Antibody variants against a YebF family protein

Target, a YebF family protein from Enterobacterales: MIKIALTVFIMLMAFNSYASLPASSLACKDEAFKDAKKLLSFYRDNDDRIEIDDSIQPLARIKNPANKNQSFDVLEVWGTIYKGKYRMRLIYSTDSDCLLMGEEILEYANL

Starting antibody Fv, each chain numbered sequentially: VH: QVQLVQSGAEVKKPGASVKVSCKAFGYTFTYRLIHWVRQAPGQGLEWVGWINPDSGGTNYAQKFQGRVTMTRDTSISTAYMELSRLRSDDTAVYYCARSTNGFWSLGIWGQGTMVTVSS VL: DIQMTQSPSSVSASVGDRVTIACRASESIDSYLNWYQQRPGKAPQLLIYAADNLESGVPSRFSGSGSGTDFTLTINSLQPEDFATYYCQQNDRMPITFGGGTKLEIK

In silico complex, binder last:
């Protein structure tokens, strides 16, 4: 059984994803791993059991609602703390040298 | 390819210390805990402890408190386990391992290091 | 500490048989139970995690079930390469602990 825990929501920058956008590139994957580790460390008060998963999932790109000619990469990184699982999604502007535009974390309940 | 490669077999006398190394390949070393598990000849698996390679923080099974020290060198992606005041019943294969799926499901194991303690 | 008791300690079976190995925890561990296979002279290999999830690359003839205190590993249609010792391991609470092992011998 998986519970959806409190999401620390740094406001989806009003970005809406529509089905036709292509998958994100991996250009910002190194940034994504570092930023995911920072996010989880902050969320869980530097728990010494934090682990970041080796794999990264590129999701569909999202458009900037304020500028339809601009889109962002969305990279999903998973982390664990012992029995807990965390899904982190990180939003990057590849045109701005992987500037982090937004982040979210979802805590899956313990099984 | 994710891999853990351990140092070679050791023969020690009672009262000595041994230090086993575990070099990580194919992933970011500081992002995963390294567990140590031992197995005496013909016996089962026994958890020794873990190290967080980023912080250097450790957790040891009570049986080994005061005799085991786990360290790492992040510049060469290598974890170490040192066991002191060796006894004949410390004779075992020592494994390093890390998880693959969370829940400390140890999906990646080193090849093991035989440590023999004999007079 | 959570004690993990495996039964039987050894079993002999023929190729093609169905084999069931039991693992009992001294207290409820929900589904925080892993299974490992260890062939002679080799490191353990993860088979099943979280009671019933098959690790990538493990043949589908392996399955896990159970929750709470009673767990089983089942091998359908036993193959010659399944000759090994099998260990359960709980990670519900520290310290993590292993069962004593079940040696599977192929007749």
């Amino acid at each position: 059984m998986i519970k959806i825990a409190l999401t620390v929501f740094i406001m989806l920058m009003a970005f809406n994803s529509y089905a036709s956008l292509p998958a994100s590139s991996l250009a910002c994957k190194d940034e994504a791993f570092k930023d995911a580790k920072k996010l989880l460390s902050f969320y869980r008060d530097n728990d010494d059991r934090i682990e970041i998963d080796d794999s990264i999932q590129p999701l569909a790109r999202i458009k900037n609602p304020a500028n339809k000619n601009q889109s962002f990469d969305v990279l999903e990184v998973w982390g664990t703390i012992y029995k807990g699982k965390y899904r982190m999604r990180l939003i990057y502007s590849t045109d701005s040298d992987c500037l982090l535009m937004g982040e979210e974390i979802l805590e899956y309940a313990n099984l | 390819q994710v891999q853990l490669v351990q140092s070679g077999a050791e023969v020690k006398k009672p009262g000595a210390s041994v230090k086993v190394s575990c070099k990580a390949f194919g992933y970011t070393f500081t992002y995963r805990l390294i567990h140590w598990v031992r197995q005496a000849p013909g016996q089962g698996l026994e958890w020794v402890g873990w190290i967080n390679p980023d912080s250097g923080g450790t957790n040891y099974a009570q049986k080994f408190q005061g005799r085991v020290t786990m360290t790492r060198d992040t510049s060469i992606s290598t974890a170490y386990m040192e066991l002191s005041r060796l006894r004949s019943d410390d004779t075992a294969v020592y494994y390093c391992a890390r998880s693959t799926n969370g829940f400390w499901s140890l999906g990646i194991w080193g090849q093991g290091t035989m440590v023999t303690v004999s007079s | 500490d959570i004690q993990m008791t495996q039964s039987p300690s050894s079993v002999s079976a023929s190729v093609g048989d169905r084999v069931t190995i039991a693992c009992r925890a001294s207290e409820s561990i929900d589904s925080y139970l892993n299974w490992y296979q260890q062939r002679p002279g080799k490191a353990p290999q993860l088979l099943i995690y979280a009671a019933d999830n098959l690790e990538s690359g493990v043949p589908s003839r392996f399955s896990g079930s159970g929750s709470g205190t009673d767990f089983t590993l089942t091998i359908n249609s036993l193959q010659p390469e399944d000759f090994a010792t099998y260990y359960c391991q709980q990670n519900d609470r520290m310290p993590i602990t292993f069962g004593g092992g079940t040696k599977l011998e192929i007749k």

All structures here were computed, and every binding outcome was judged from those models rather than measured.

1. Heavy S99G removed a CDR-H3 side chain that only grazed target Glu51. Predicted affinity was far lower than for the starting design, which served as the reference until a variant surpassed it. No reliable pose emerged. So slight a contact does not explain the loss, though glycine may have loosened the loop.

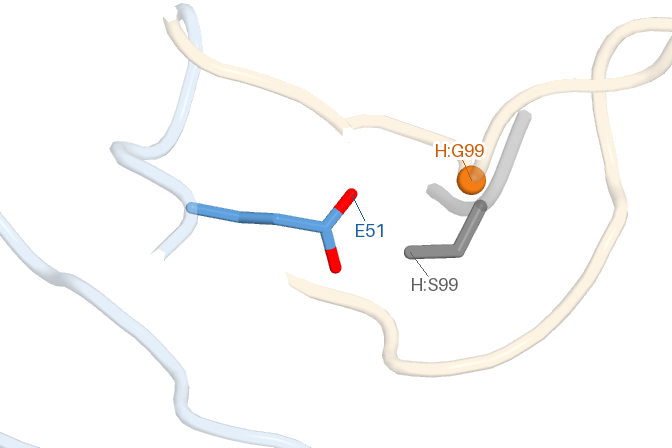
Heavy S99G, laid onto the reference pose near target Glu51, with the old side chain gray, the new one orange and target residues blue. Dashes in these pictures mark polar contacts in a single prediction; a bond that most other predictions lack is treated as absent in the text.

2. Heavy F103I replaced a CDR-H3 phenylalanine that lay against target Lys83 and Lys85 and shared a backbone hydrogen bond with target Tyr82. The variant was predicted to bind worse. It docked differently, with the isoleucine against target Phe72 and Met101, suggesting that the flat ring along the lysine chains had helped set the original orientation.

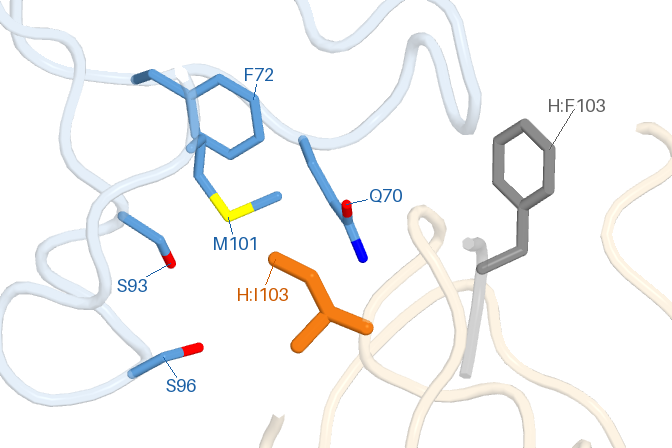
Heavy F103I, with the old binder laid onto the new pose, near target Gln70, Phe72 and Met101.

3. In CDR-H1, heavy R32L exchanged an arginine that touched target Glu51, hydrogen-bonded to the target Ile52 backbone and formed a salt bridge with target Asp53. Predicted affinity was lower. Leucine kept only the Glu51 contact, and heavy Leu33 lost touch with target Arg49. This acidic stretch probably favored a positive partner.

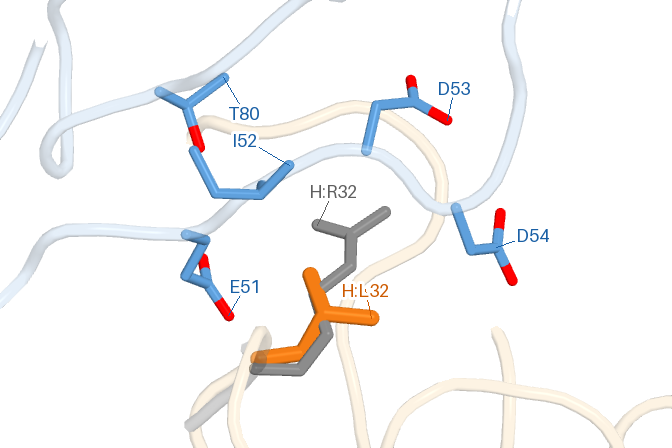
Heavy R32L with target Glu51, Ile52 and Asp53.

4. Heavy R98P put proline in place of the CDR-H3 arginine salt-bridged to target Asp54. This variant was predicted to bind far worse and could not be placed with confidence. The missing charge, proline's constraint on the backbone, or both may have been responsible.

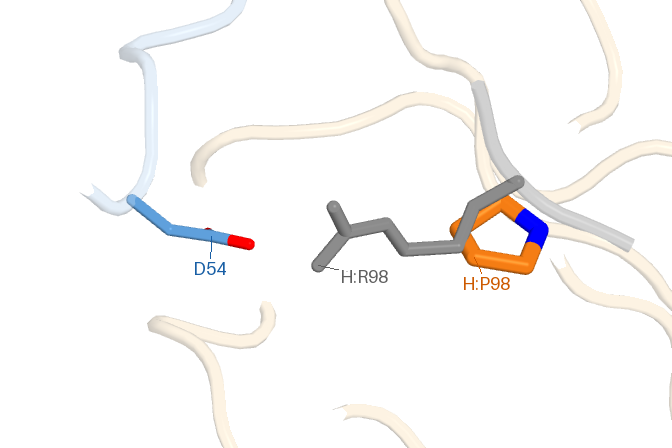
Heavy R98P, laid onto the reference pose, with target Asp54.

5. Heavy G57K added a long, positive side chain in CDR-H2, where glycine had scarcely reached target Asp48. The result was lower predicted affinity. Lysine rested against that aspartate without forming a salt bridge, while heavy Asn52 lost its packing there, so the added bulk may have crowded an existing contact.

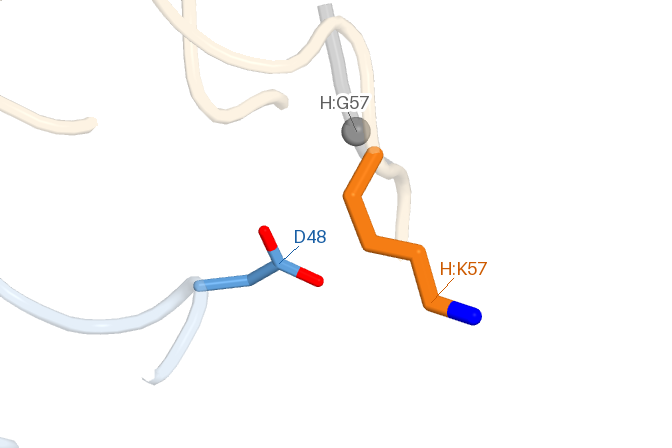
Heavy G57K with target Asp48.

6. Heavy D54F changed a CDR-H2 aspartate that lay against target Lys37 and paired with its charge. Predicted affinity was much lower, and the modelled docking was uncertain. Phenylalanine cannot form a salt bridge, which was probably what this position contributed.

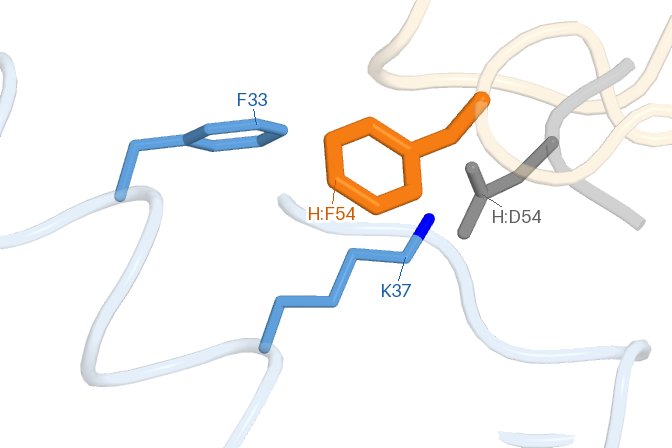
Heavy D54F with target Phe33 and Lys37.

7. Light D92Y replaced a CDR-L3 aspartate that held target Lys83 through a salt bridge and a backbone hydrogen bond. The antibody was predicted to bind much worse, with no dependable pose. Since tyrosine has the same backbone groups, the lost charge or the extra bulk was the likelier cause.

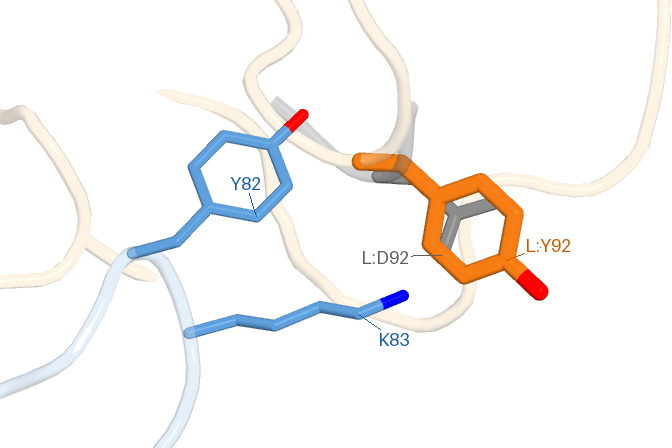
Light D92Y with target Tyr82 and Lys83.

8. Heavy R98N swapped the arginine paired with target Asp54 for a shorter, neutral amide. Predicted affinity was far lower, and no convincing complex formed in the model. Asparagine lacks proline's backbone constraint yet fared similarly, suggesting that arginine's charge and reach mattered.

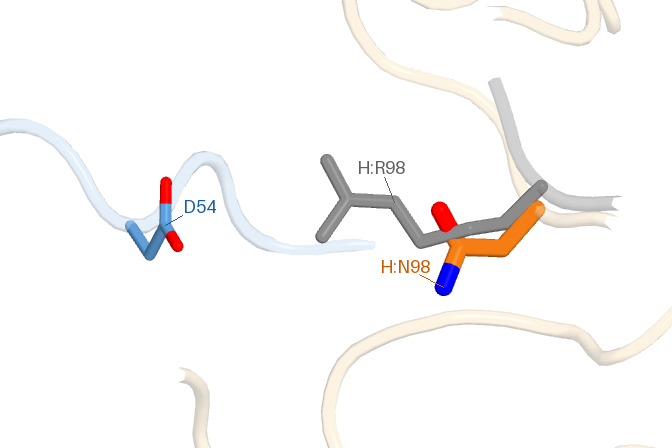
Heavy R98N with target Asp54.

9. Heavy L33D altered a CDR-H1 leucine that nestled against target Arg49 and Glu51 and hydrogen-bonded to the latter through its backbone. The variant was predicted to bind far worse. Its placement was unresolved, but aspartate would offer less nonpolar surface and might repel the glutamate.

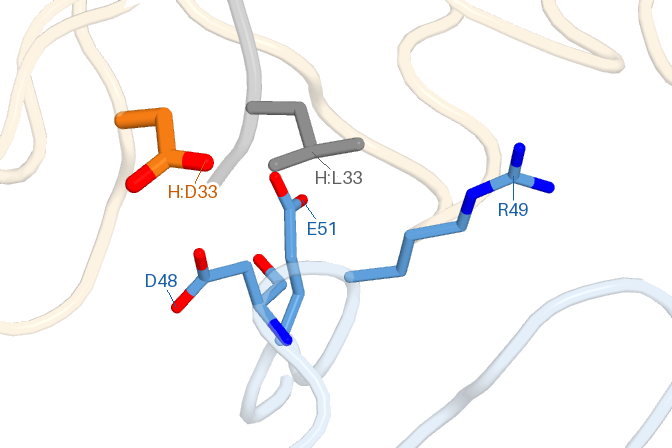
Heavy L33D with target Asp48, Arg49 and Glu51.

10. Heavy S99R introduced arginine where the CDR-H3 serine had just brushed target Glu51. Predicted affinity was higher, and this variant became the reference. Arginine formed salt bridges with target Glu51 and Asp53 and both touched and hydrogen-bonded to target Thr80, while heavy Phe103 gained packing against target Tyr82. A long, positive side chain apparently reached acidic groups that serine could not engage.

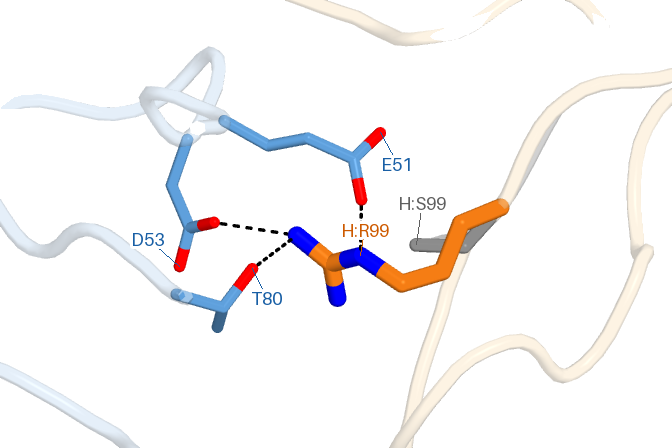
Heavy S99R with target Glu51, Asp53 and Thr80.

11. Light Y32L replaced a CDR-L1 tyrosine that leaned on target Lys83 and Leu111. Predicted affinity was essentially unchanged, so the reference kept tyrosine. Leucine still met the lysine but no longer reached target Leu111, implying that neither that contact nor the aromatic ring was essential.

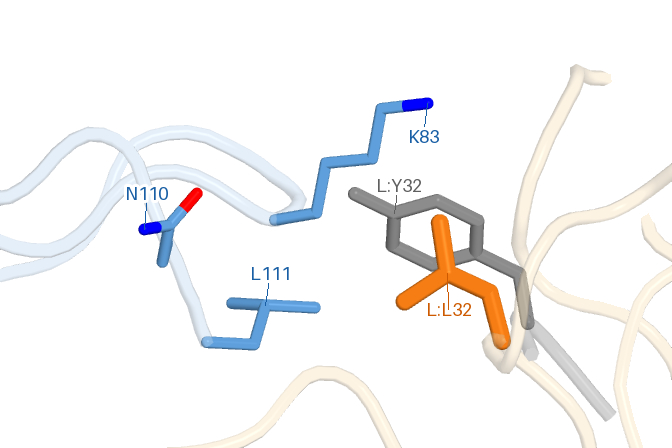
Light Y32L with target Lys83, Asn110 and Leu111.

12. Light N91P changed a CDR-L3 asparagine whose backbone hydrogen-bonded to target Tyr82. The variant was predicted to bind about as well as the reference and was not carried forward. Proline made no lasting target contact, light Arg93 lost its hydrogen bond to target Tyr82, and heavy Phe103 left target Lys85. Those contacts seemed to be dispensable here.

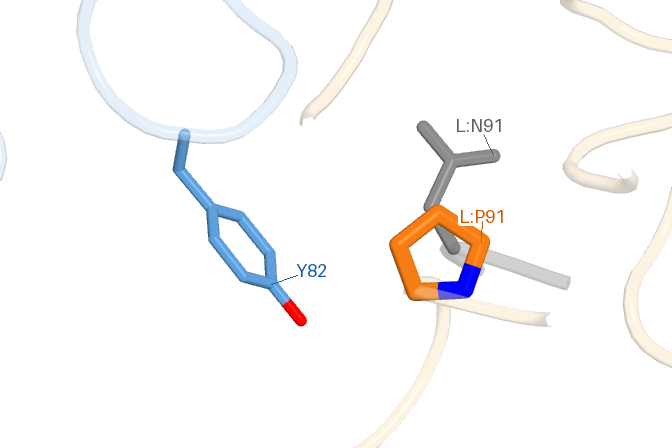
Light N91P with target Tyr82.

13. Heavy L33A trimmed the leucine beside target Arg49 and Glu51 to a methyl group. Much lower predicted affinity followed, without a trustworthy pose. Alanine introduces no charge, so the loss of leucine's bulk could account for both this result and the one with aspartate.

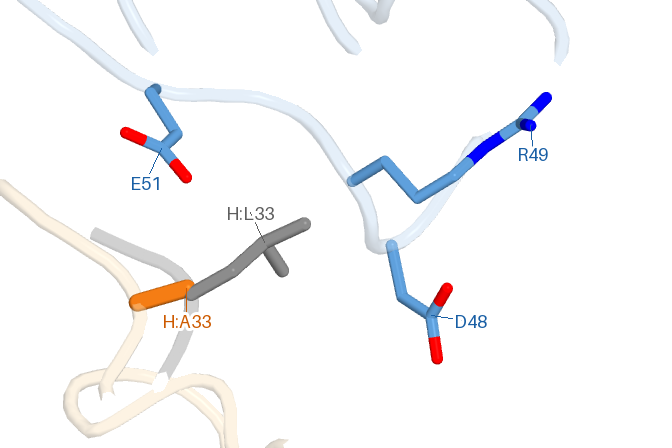
Heavy L33A with target Asp48, Arg49 and Glu51.

14. Heavy L33Y placed a large aromatic ring where that same leucine met target Arg49 and Glu51. It was predicted to bind far worse. The pose shifted and tyrosine settled against target Asp48, while heavy Trp50, Ser55 and Phe103 lost contacts with target Arg49, Asp48 and Lys83, respectively. Together, the replacements at this position suggested a space closely fitted to leucine.

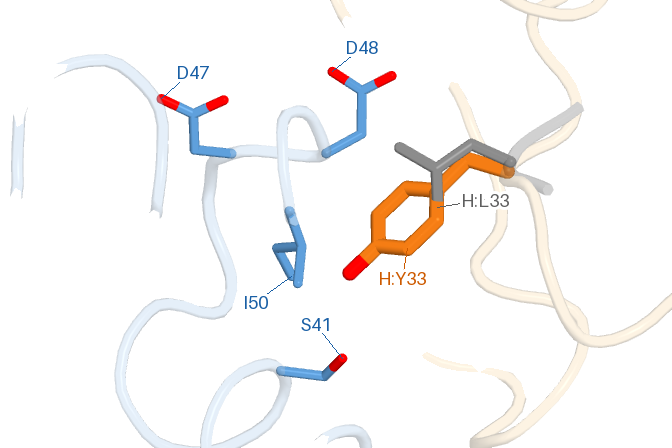
Heavy L33Y, with the old binder laid onto the new pose, near target Asp47, Asp48 and Ile50.

15. Heavy N52L exchanged a CDR-H2 asparagine that hydrogen-bonded to the backbone of target Asp48. Predicted affinity was far lower, and the model gave no firm placement. Leucine is similar in size but its side chain cannot hydrogen-bond, so the polar amide was probably needed.

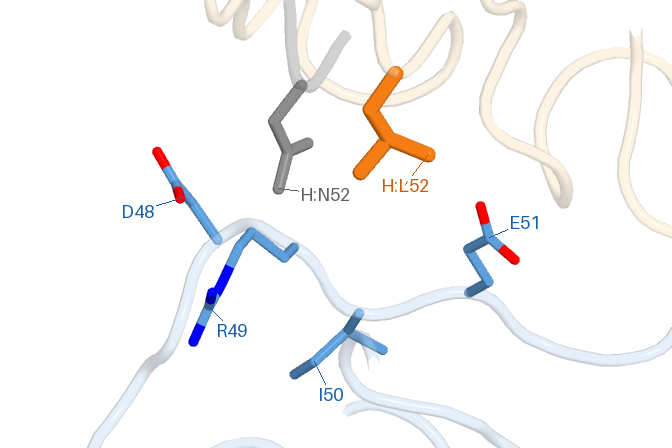
Heavy N52L with target Asp48, Arg49, Ile50 and Glu51.

16. Light N91F substituted phenylalanine for the asparagine whose backbone bonded to target Tyr82. Predicted to bind better, this variant became the reference, with heavy S99R retained. Phenylalanine preserved the hydrogen bond and added packing against target Lys83, although heavy Phe103 lost its packing with target Tyr82. The gain plausibly came from the ring covering the lysine's hydrocarbon chain, a contact that neither asparagine nor proline had made.

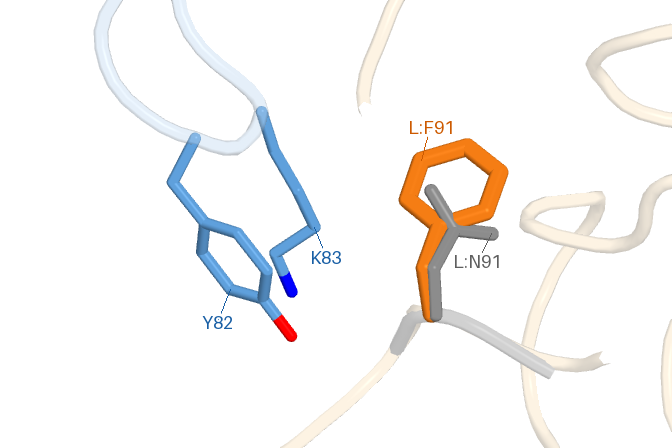
Light N91F with target Tyr82 and Lys83.

17. Heavy R32K replaced the CDR-H1 arginine that, in this reference, touched target Glu51, hydrogen-bonded to the target Ile52 backbone and paired with target Asp53 and Asp54. Predicted affinity was higher, and the replacement was carried forward. Lysine retained only the Glu51 packing and Asp53 salt bridge, while heavy Asn101 gained contact with target Asp54. Keeping the charge probably distinguished lysine from leucine, but the contacts did not clearly explain its advantage over arginine.

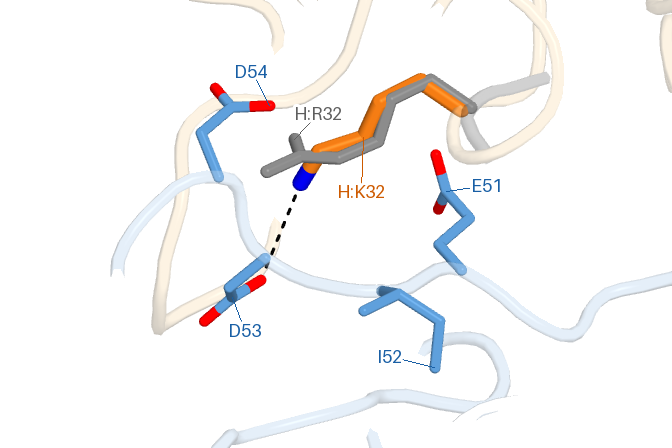
Heavy R32K with target Glu51, Ile52, Asp53 and Asp54.

18. Heavy N101D put a negative charge in CDR-H3, where asparagine lay against target Asp53 and Asp54 and hydrogen-bonded to the latter's backbone. Predicted affinity stayed about level, and the reference stood. Aspartate kept those contacts and added hydrogen bonds to target Ser55. Heavy Lys32 switched its salt bridge from target Asp53 to Asp54 and bonded to the target Ile52 backbone, while heavy Trp50 lost contact with target Asp48. Repulsion from the nearby target aspartates may have offset the new bonds.

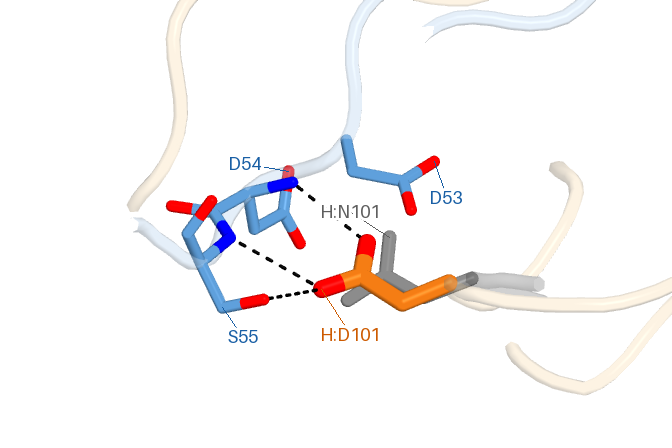
Heavy N101D with target Asp53, Asp54 and Ser55.

The best design combined heavy R32K/S99R with light N91F. It had a confidently modelled interface and was predicted to bind far better than the starting antibody.

Final design: VH: QVQLVQSGAEVKKPGASVKVSCKAFGYTFTYKLIHWVRQAPGQGLEWVGWINPDSGGTNYAQKFQGRVTMTRDTSISTAYMELSRLRSDDTAVYYCARRTNGFWSLGIWGQGTMVTVSS VL: DIQMTQSPSSVSASVGDRVTIACRASESIDSYLNWYQQRPGKAPQLLIYAADNLESGVPSRFSGSGSGTDFTLTINSLQPEDFATYYCQQFDRMPITFGGGTKLEIK

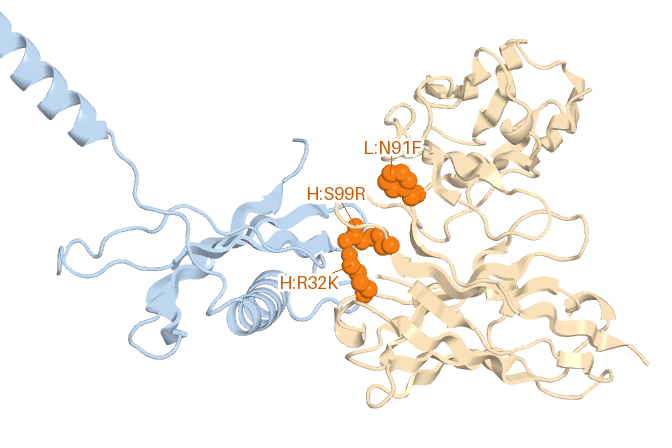
The final complex, with the target pale blue, the binder pale orange, and the side chains of heavy R32K/S99R and light N91F as orange spheres.

Overall, the predictions favored long, positive side chains facing the target's acidic Glu51, Asp53 and Asp54, supplied by heavy Lys32, Arg98 and Arg99. They also favored acidic partners for target lysines: heavy Asp54 for target Lys37, and light Asp92 for target Lys83. Around target Asp48, the preferred arrangement had heavy Asn52 and Ser55 providing hydrogen bonds, with heavy Gly57 left small.

Shape counted alongside charge. The models preferred a medium-sized, nonpolar leucine at heavy position 33 and aromatic rings at heavy 103 and light 91. Heavy Tyr31, Trp50 and Trp104 and light Met94 provided further packing but were never varied, while light 32 and heavy 101 tolerated the replacements tried. The predictions argued against removing the paired charges, making heavy 52 nonpolar, placing glycine at heavy 99, and shrinking, enlarging or acidifying heavy Leu33.